The target was a glyoxalase from Bacillota, possibly a single domain of the full protein, with this sequence: MKYKGTLIVVKDCKRALKFYSDMFGFQLLQDNDGNMELTNNLYLQESGYWEQFTKRSVIPNSNQSELYFEEPNIEQFVERLETLYPEIEYVNHLMVHSWGQKVVRFYDLDGNLIEVGTPI

Its binding site spanned strands, loops and neighbouring helices, and the binder was a nanobody that began as: EVQLVESGGGLVQAGGSLRLSCAASGFTFSGYSMYWYRQAPGKQRVVVASITKSGDTVYSNSVKGRFTISRDNAKNTVYLQMNSLKPEDTAVYYCARRDVLGISYYVHWGQGTQVTVSS

Modelled complex:
């Protein structure tokens, strides 16, 4: 058994690619028309194809999973996020846990939950 | 039934050019991404270029700037223009269509065409 990747569902793959490239440095490895393979085994799937195939609806902001990233310069990350994507929807603004770790939680442009935290 | 027939391979000197063609039938060609793969002796098949139905292209780093993929939907044909050929480009070149399902995909292969680049 090998863990081979994570697929997130998005309304528009090119828009999502730009967001993940801008904020997290992902690069496009393959464009499969409504499906994109990115670096680090992240996959983008256009929601129309997914819903048609699975016969299930995509549920944004469902909070059933999160993508987690480490960023030592988290204040600079948040500043860049708000500059490039001022309409971003936060779950929590930048905060400090009782153990000293700084974290922020928000949705990507398609309602996929992201957490960014300082290294621990 | 999906059929992909490559042509245009052959022997060429280093620095030379070749143009590969792939005639497609058995499906609505304009609705699919098309791919060129190659398999060098003793190596795995790898994708070298792809083109979406809207004409967006992706190239492997080893061929970027030297190879150009294009398509002609009226002729149901995908092309690979290969310039500045190197001996390491020697391989069997395959035209392909992918049926993508999430992370997994199935590949419909052509029979392949041999490209040999002499030094």
């Amino acid at each position: 058994m090998k863990y081979k990747g994570t697929l997130i569902v998005v309304k528009d793959c090119k828009r999502a690619l730009k967001f993940y490239s801008d904020m997290f440095g992902f690069q496009l490895l393959q464009d499969n028309d409504g499906n994109m393979e990115l670096t680090n085994n992240l996959y983008l799937q256009e929601s129309g194809y997914w819903e048609q195939f699975t016969k299930r609806s995509v549920i944004p902001n469902s909070n059933q999973s999160e993508l987690y990233f480490e960023e030592p310069n988290i204040e600079q990350f948040v500043e860049r996020l708000e500059t490039l994507y001022p309409e971003i929807e936060y779950v929590n603004h930048l905060m400090v846990h009782s153990w000293g770790q700084k974290v922020v939680r928000f949705y990507d442009l398609d309602g996929n939950l992201i957490e960014v935290g300082t290294p621990i | 039934e999906v059929q992909l027939v490559e042509s245009g391979g052959g022997l060429v000197q280093a620095g030379g050019s070749l143009r590969l063609s792939c005639a497609a039938s058995g499906f609505t060609f304009s609705g699919y991404s098309m791919y060129w793969y190659r398999q060098a002796p003793g190596k795995q098949r790898v994708v070298v270029a792809s083109i979406t139905k809207s004409g967006d292209t992706v190239y492997s780093n080893s061929v970027k700037g030297r190879f150009t993929i294009s398509r002609d939907n009226a002729k149901n044909t995908v092309y690979l223009q290969m310039n500045s050929l190197k001996p390491e480009d020697t391989a069997v070149y395959y035209c392909a269509r992918r049926d993508v399902l999430g992370i997994s995909y199935y590949v419909h292969w052509g029979q392949g065409t041999q490209v040999t680049v002499s030094s």

The site had a polar stretch, made up of target Q30, D31, N32, D33 and N35, with K14 nearby. Target L7, L28, Y43 and F53 offered more hydrophobic surfaces. Residues are numbered sequentially along each chain, not by an antibody scheme. None of these nanobodies was made or assayed, and all structures and binding effects are predictions. Each round applied substitutions to the working design, the best one found so far.

Round 1 changed S to R at position 33 in CDR1 and V to Q at position 100 in CDR3. The serine had hydrogen-bonded to target D33, and the valine had rested against target N32 and N35. Predicted binding was far weaker, and no reliable bound arrangement emerged. Either longer side chain may have crowded the polar stretch.

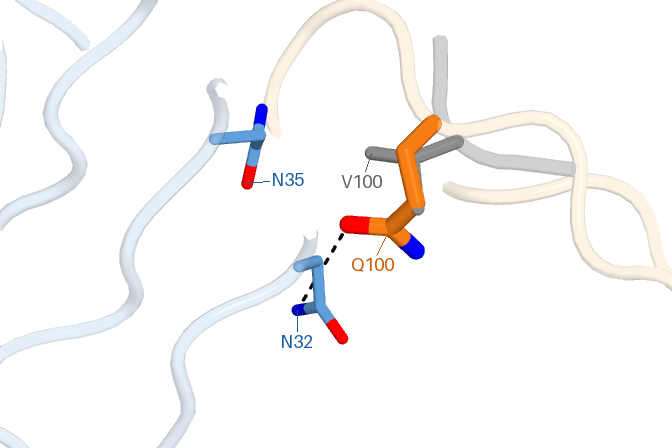
V to Q at position 100 near target N32 and N35, with the old side chain gray, the new one orange and target residues blue. Each close-up shows one of several predicted models, with close polar atoms joined by dashes; only those that persist from model to model count as bonds in the text.

Round 2 substituted S to H at position 50 in CDR2, where the serine had made a hydrogen bond to target Q30. This left predicted binding much weaker. The histidine could not be placed with confidence, but a ring was probably too bulky for a spot where a small hydroxyl had reached its partner.

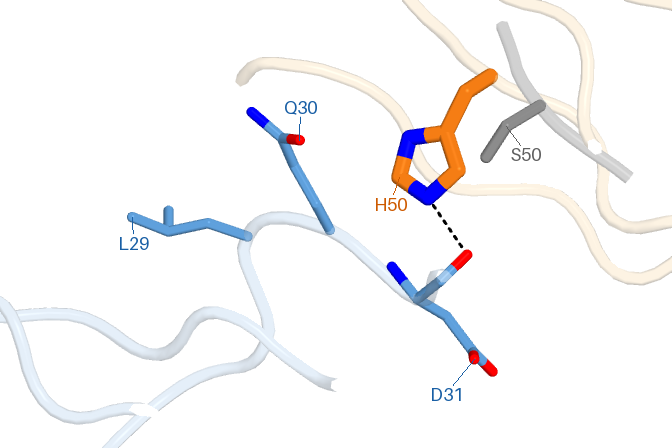
S to H at position 50, with target L29, Q30 and D31.

Round 3 paired V to T at position 100 with I to V at position 103, both in CDR3. The valine had touched target N32 and N35, and the isoleucine had lain against target G5, T6, L7 and Y43. Predicted binding became far weaker, with no dependable model of the complex. Both conservative changes reduced nonpolar surface, so either might have loosened the loop's packing.

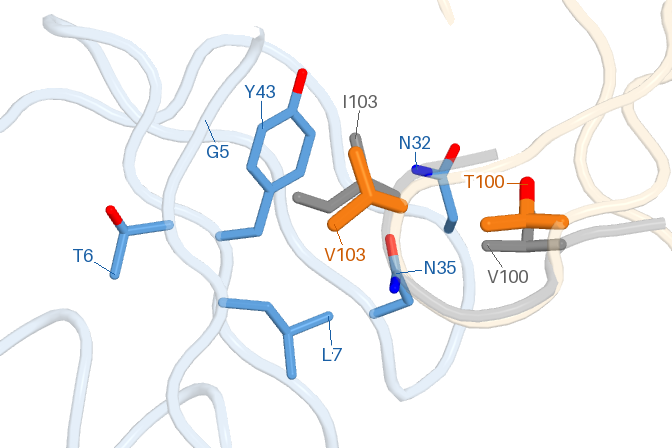
V to T at position 100 and I to V at position 103, with target G5, T6, L7, N32, N35 and Y43.

Round 4 tried S to A at position 33, whose hydroxyl had bonded to target D33. Predicted binding was stronger, and the variant became the working design. The alanine only grazed D33, so the serine's bond was apparently dispensable. A small side chain may have fitted here without the cost of stripping water from a hydroxyl.

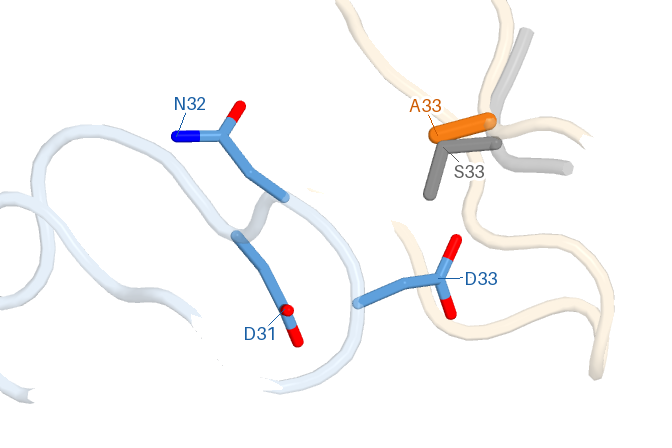
S to A at position 33, beside target D31, N32 and D33.

Round 5 made the substitution R to T at position 98 in CDR3, where the arginine had leaned on target Q30. The result was much weaker predicted binding and no trustworthy placement of the nanobody. A short, branched threonine probably could not span the distance that arginine had covered.

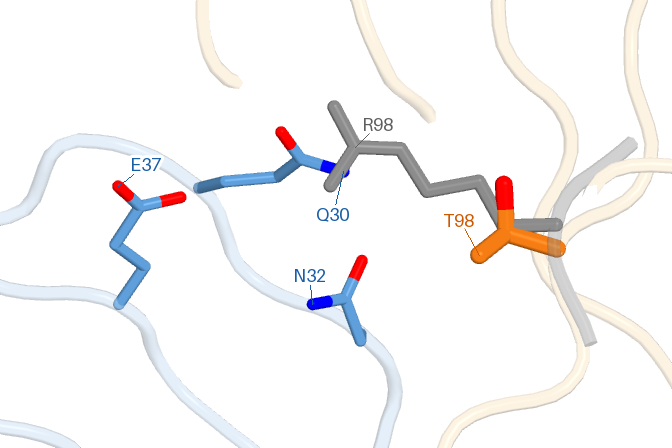
R to T at position 98, with target Q30, N32 and E37.

Round 6 combined K to V at position 53 in CDR2 with R to S at position 98. The lysine had packed against target D33, with a backbone hydrogen bond as well, while the arginine had touched target Q30. Predicted binding was far weaker, and the new contacts were uncertain. Both changes removed length and positive charge from a binder facing an acidic loop, though their effects could not be separated.

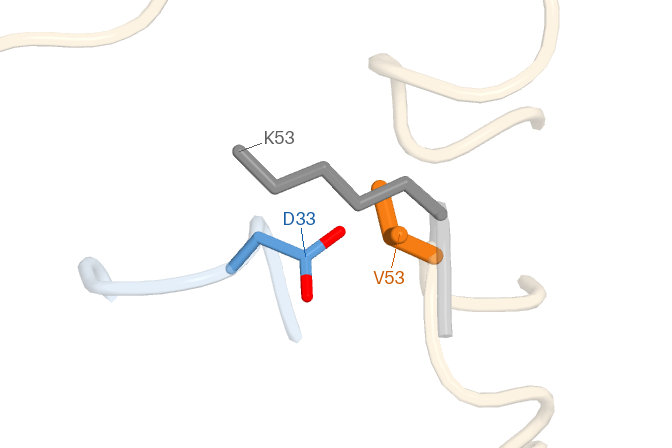
K to V at position 53, beside target D33.

Round 7 introduced D to E at position 56 in CDR2 and I to D at position 103. The original aspartate had formed a salt bridge with target K14 while lying near the like charge of target D31. The isoleucine had covered target G5, L7 and Y43. Much weaker predicted binding followed, without a convincing complex. Glutamate kept the negative charge at position 56, and a carboxylate at position 103 probably suited that largely nonpolar patch poorly.

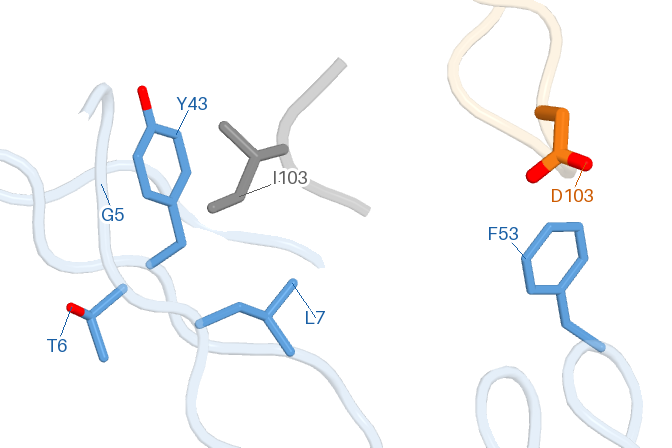
I to D at position 103, laid onto the earlier design's pose, with target G5, T6, L7, Y43 and F53.

Round 8 changed T to H at position 52 in CDR2 and L to W at position 101 in CDR3. The threonine had sat against target D31 and D33, and the leucine against target F53. Predicted binding came out far weaker, and the bound geometry was unresolved. Either of the larger rings may have exceeded the room available.

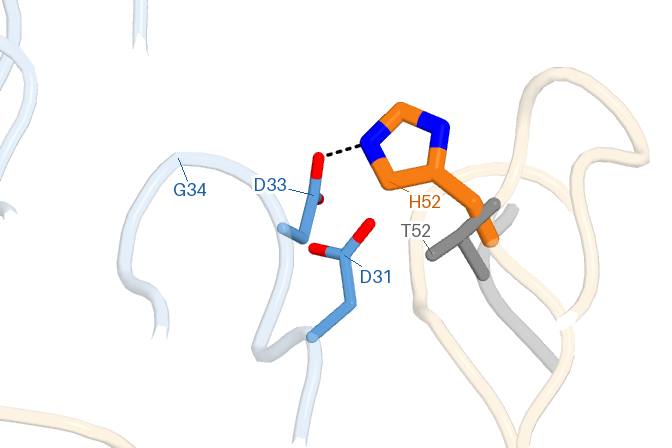
T to H at position 52, with target D31, D33 and G34.

Round 9 tested V to K at position 100, where the valine had contacted target N32 and N35. This single substitution made predicted binding much weaker and gave no reliable structure. Along with the glutamine and threonine variants, it suggested that a compact nonpolar side chain suited this position, even though its partners were polar.

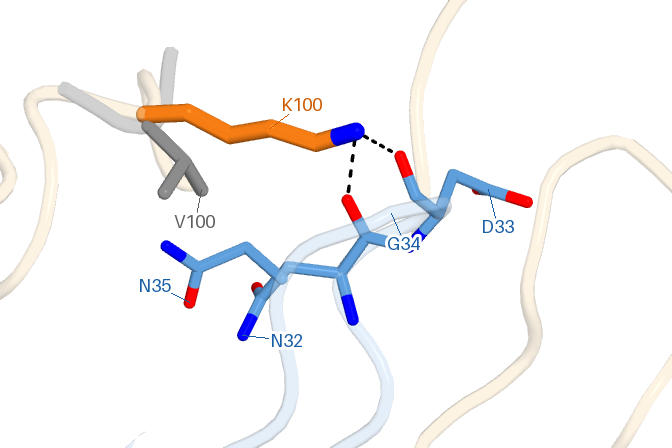
V to K at position 100, with target N32, D33, G34 and N35.

Round 10 brought D to S at position 56 together with Y to K at position 106 in CDR3. The aspartate had paired with target K14 close to target D31, whereas the tyrosine had made no consistent target contact. Predicted binding grew stronger, and both substitutions were carried forward. The serine only brushed K14 and D31, and the new lysine found no steady partner. Relief of repulsion from D31 may have outweighed the lost salt bridge, although position 106 could have contributed indirectly.

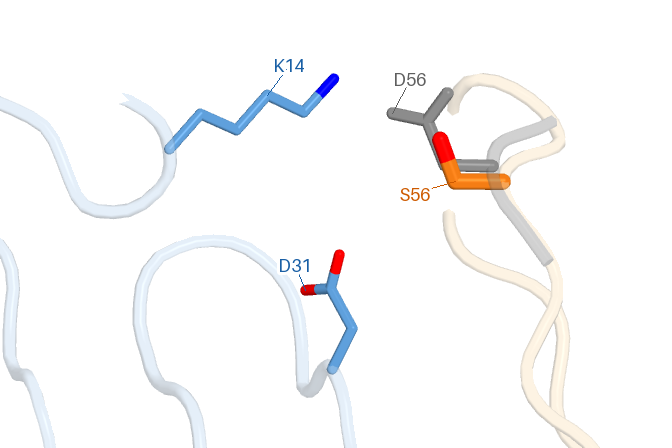
D to S at position 56, near target K14 and D31.

Round 11 substituted K to R at position 53 and L to Y at position 101. The lysine had met target D33 through packing and a backbone hydrogen bond, and the leucine had touched target F53. The pair gave stronger predicted binding and entered the working design. Arginine kept both contacts and added a salt bridge to D33, while tyrosine stayed against F53. A backbone hydrogen bond between binder A33 and target D33, present by then, was lost. Charge pairing, aromatic packing or both could have supplied the gain.

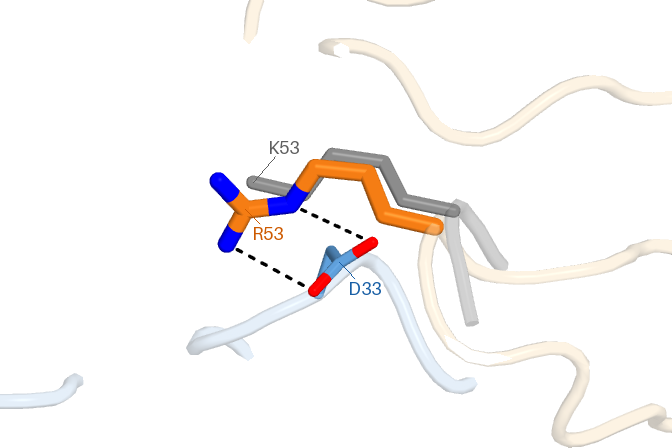
K to R at position 53, beside target D33.

Round 12 joined Y to N at position 35 in CDR1 with I to D at position 103. The tyrosine had lain against target Q30 and hydrogen-bonded to target N32, and the isoleucine had contacted target G5, L7 and Y43. Predicted binding was far weaker, and the nanobody shifted. The new asparagine bonded to Q30 and N32, but the aspartate had no lasting contact. Binder A33 picked up target N32, and binder Y37 and V47 reached target Q30, while binder S50, R98 and G102 lost their hydrogen bonds to the target. Losing a hydrophobic anchor may have let the interface slide, though the smaller residue at position 35 could have shared the blame.

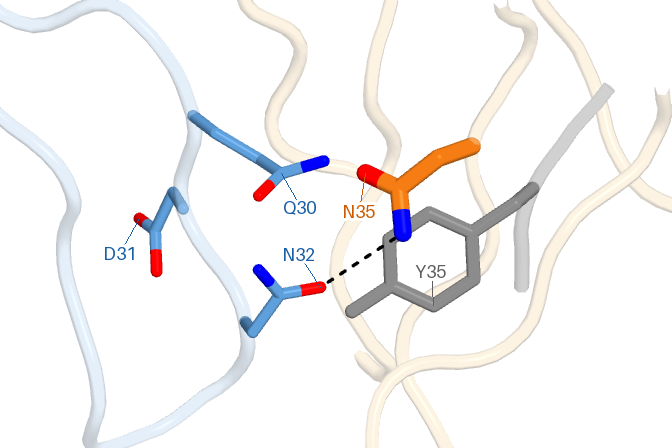
Y to N at position 35, with target Q30, D31 and N32.

Round 13 tried R to S at position 98 alone. In the working design, this arginine now hydrogen-bonded to target N32. Predicted binding proved much weaker. Serine made no stable contact with the target, which supported the inference from threonine that this position needed reach.

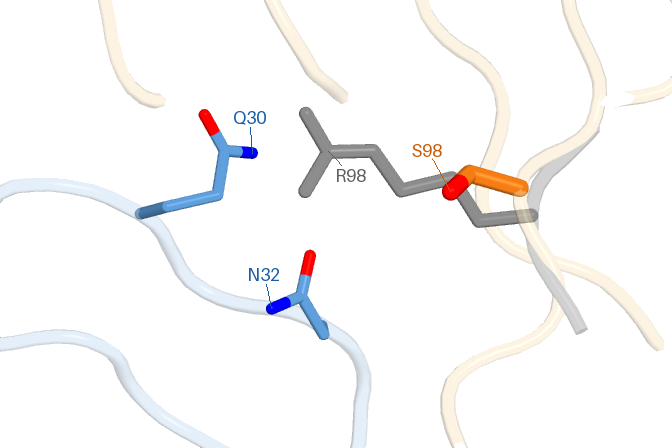
R to S at position 98, near target Q30 and N32.

Round 14 changed V to G at position 58 in CDR2 and Y to G at position 101. These side chains had rested on target L28 and F53, respectively. Far weaker predicted binding resulted, with no credible bound arrangement. Glycine offered no side chain to either hydrophobic partner and may also have made the loops too flexible.

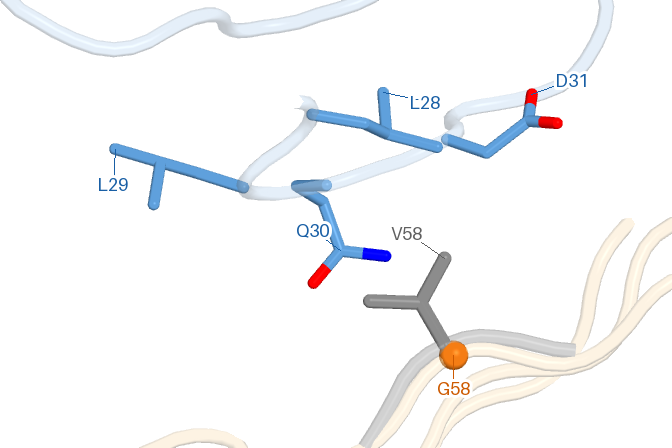
V to G at position 58, laid onto the earlier design's pose, with target L28, L29, Q30 and D31.

Round 15 combined Y to L at position 35 with R to Q at position 53. The tyrosine had engaged target Q30 and N32, and the arginine had held target D33. Predicted binding was much weaker. Leucine scarcely reached Q30 and made no bond to N32, while glutamine kept the packing and backbone bond to D33 but lacked the salt bridge. Binder A33 regained its backbone bond to target D33, and binder R98 lost its bond to target N32. The thinner polar network was a likely cause, with neither substitution singled out.

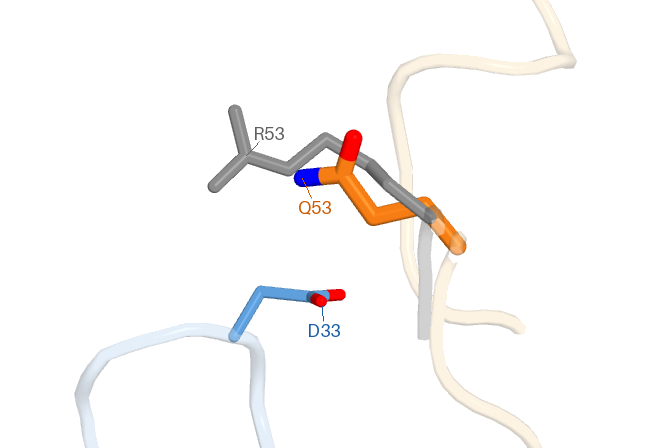
R to Q at position 53, beside target D33.

Round 16 substituted V to W at position 58, where the valine had touched target L28. Predicted binding turned weaker. Tryptophan lay against target L29 and Q30 and hydrogen-bonded to the L29 backbone, but packing was lost between binder Y35 and target Q30, and between binder T52 and target D31. The large ring seemed to win its contacts at its neighbours' expense.

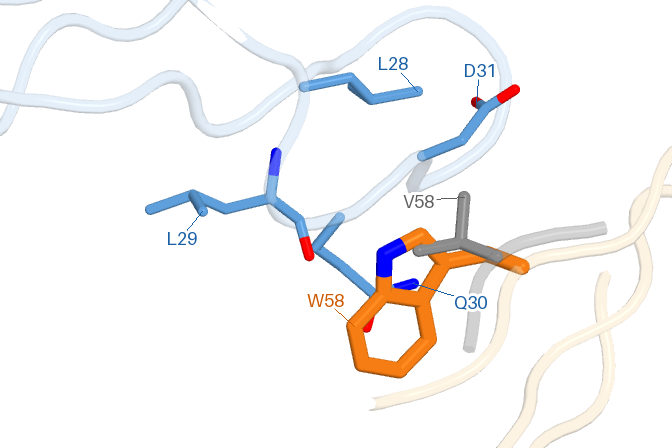
V to W at position 58, with target L28, L29, Q30 and D31.

Round 17 tested S to N at position 56, where the serine had lightly touched target K14 and D31. Predicted binding was essentially unchanged, so the working design kept serine. Asparagine made equally faint contact, suggesting that either neutral polar residue was tolerated.

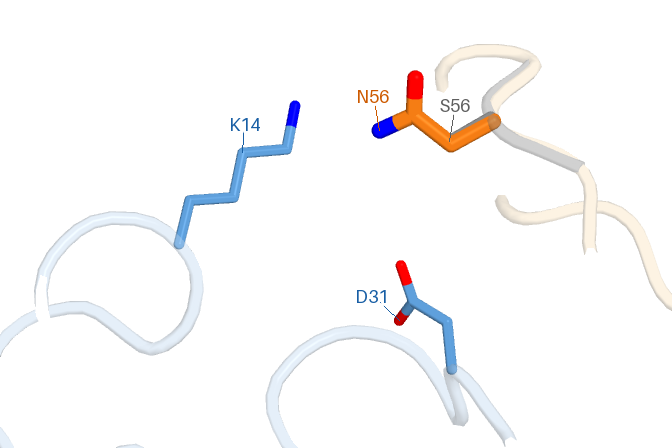
S to N at position 56, near target K14 and D31.

The best design overall came from round 11 and carried A33, R53, S56, Y101 and K106. Its predicted binding was far stronger than that of the starting nanobody, although the modelled interface was only moderately certain. Its sequence was: EVQLVESGGGLVQAGGSLRLSCAASGFTFSGYAMYWYRQAPGKQRVVVASITRSGSTVYSNSVKGRFTISRDNAKNTVYLQMNSLKPEDTAVYYCARRDVYGISYKVHWGQGTQVTVSS

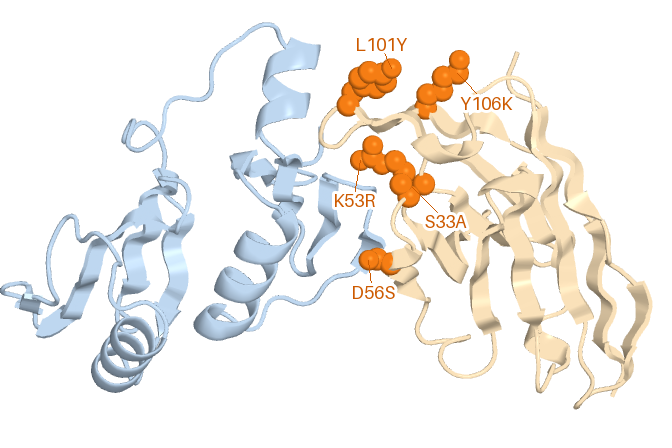
The whole final complex, with the target pale blue, the binder pale orange and side chains that differ from the start as orange spheres.

The predictions favored a binder that met the target's polar stretch with well-placed hydrogen bonds. Binder Y35 and the small S50 engaged target Q30, Y35 and the long R98 bonded to target N32, and the backbone of binder G102 bonded to target N35. At the acidic loop, they favored a modestly sized T52 and a positive R53 on the binder, with a small residue at position 33 and a neutral one at position 56.

They also favored fitted hydrophobic packing: binder V58 on target L28, binder V100 on target N32 and N35, binder Y101 on target F53, and binder I103 on target G5, L7 and Y43. The changes to avoid were added bulk at binder positions 50 and 58, a short side chain at 98 and lysine at 100. Paired substitutions also cautioned against a smaller or acidic residue at 103, other polar residues at 100, glycine at 58 or 101, and loss of the tyrosine at 35.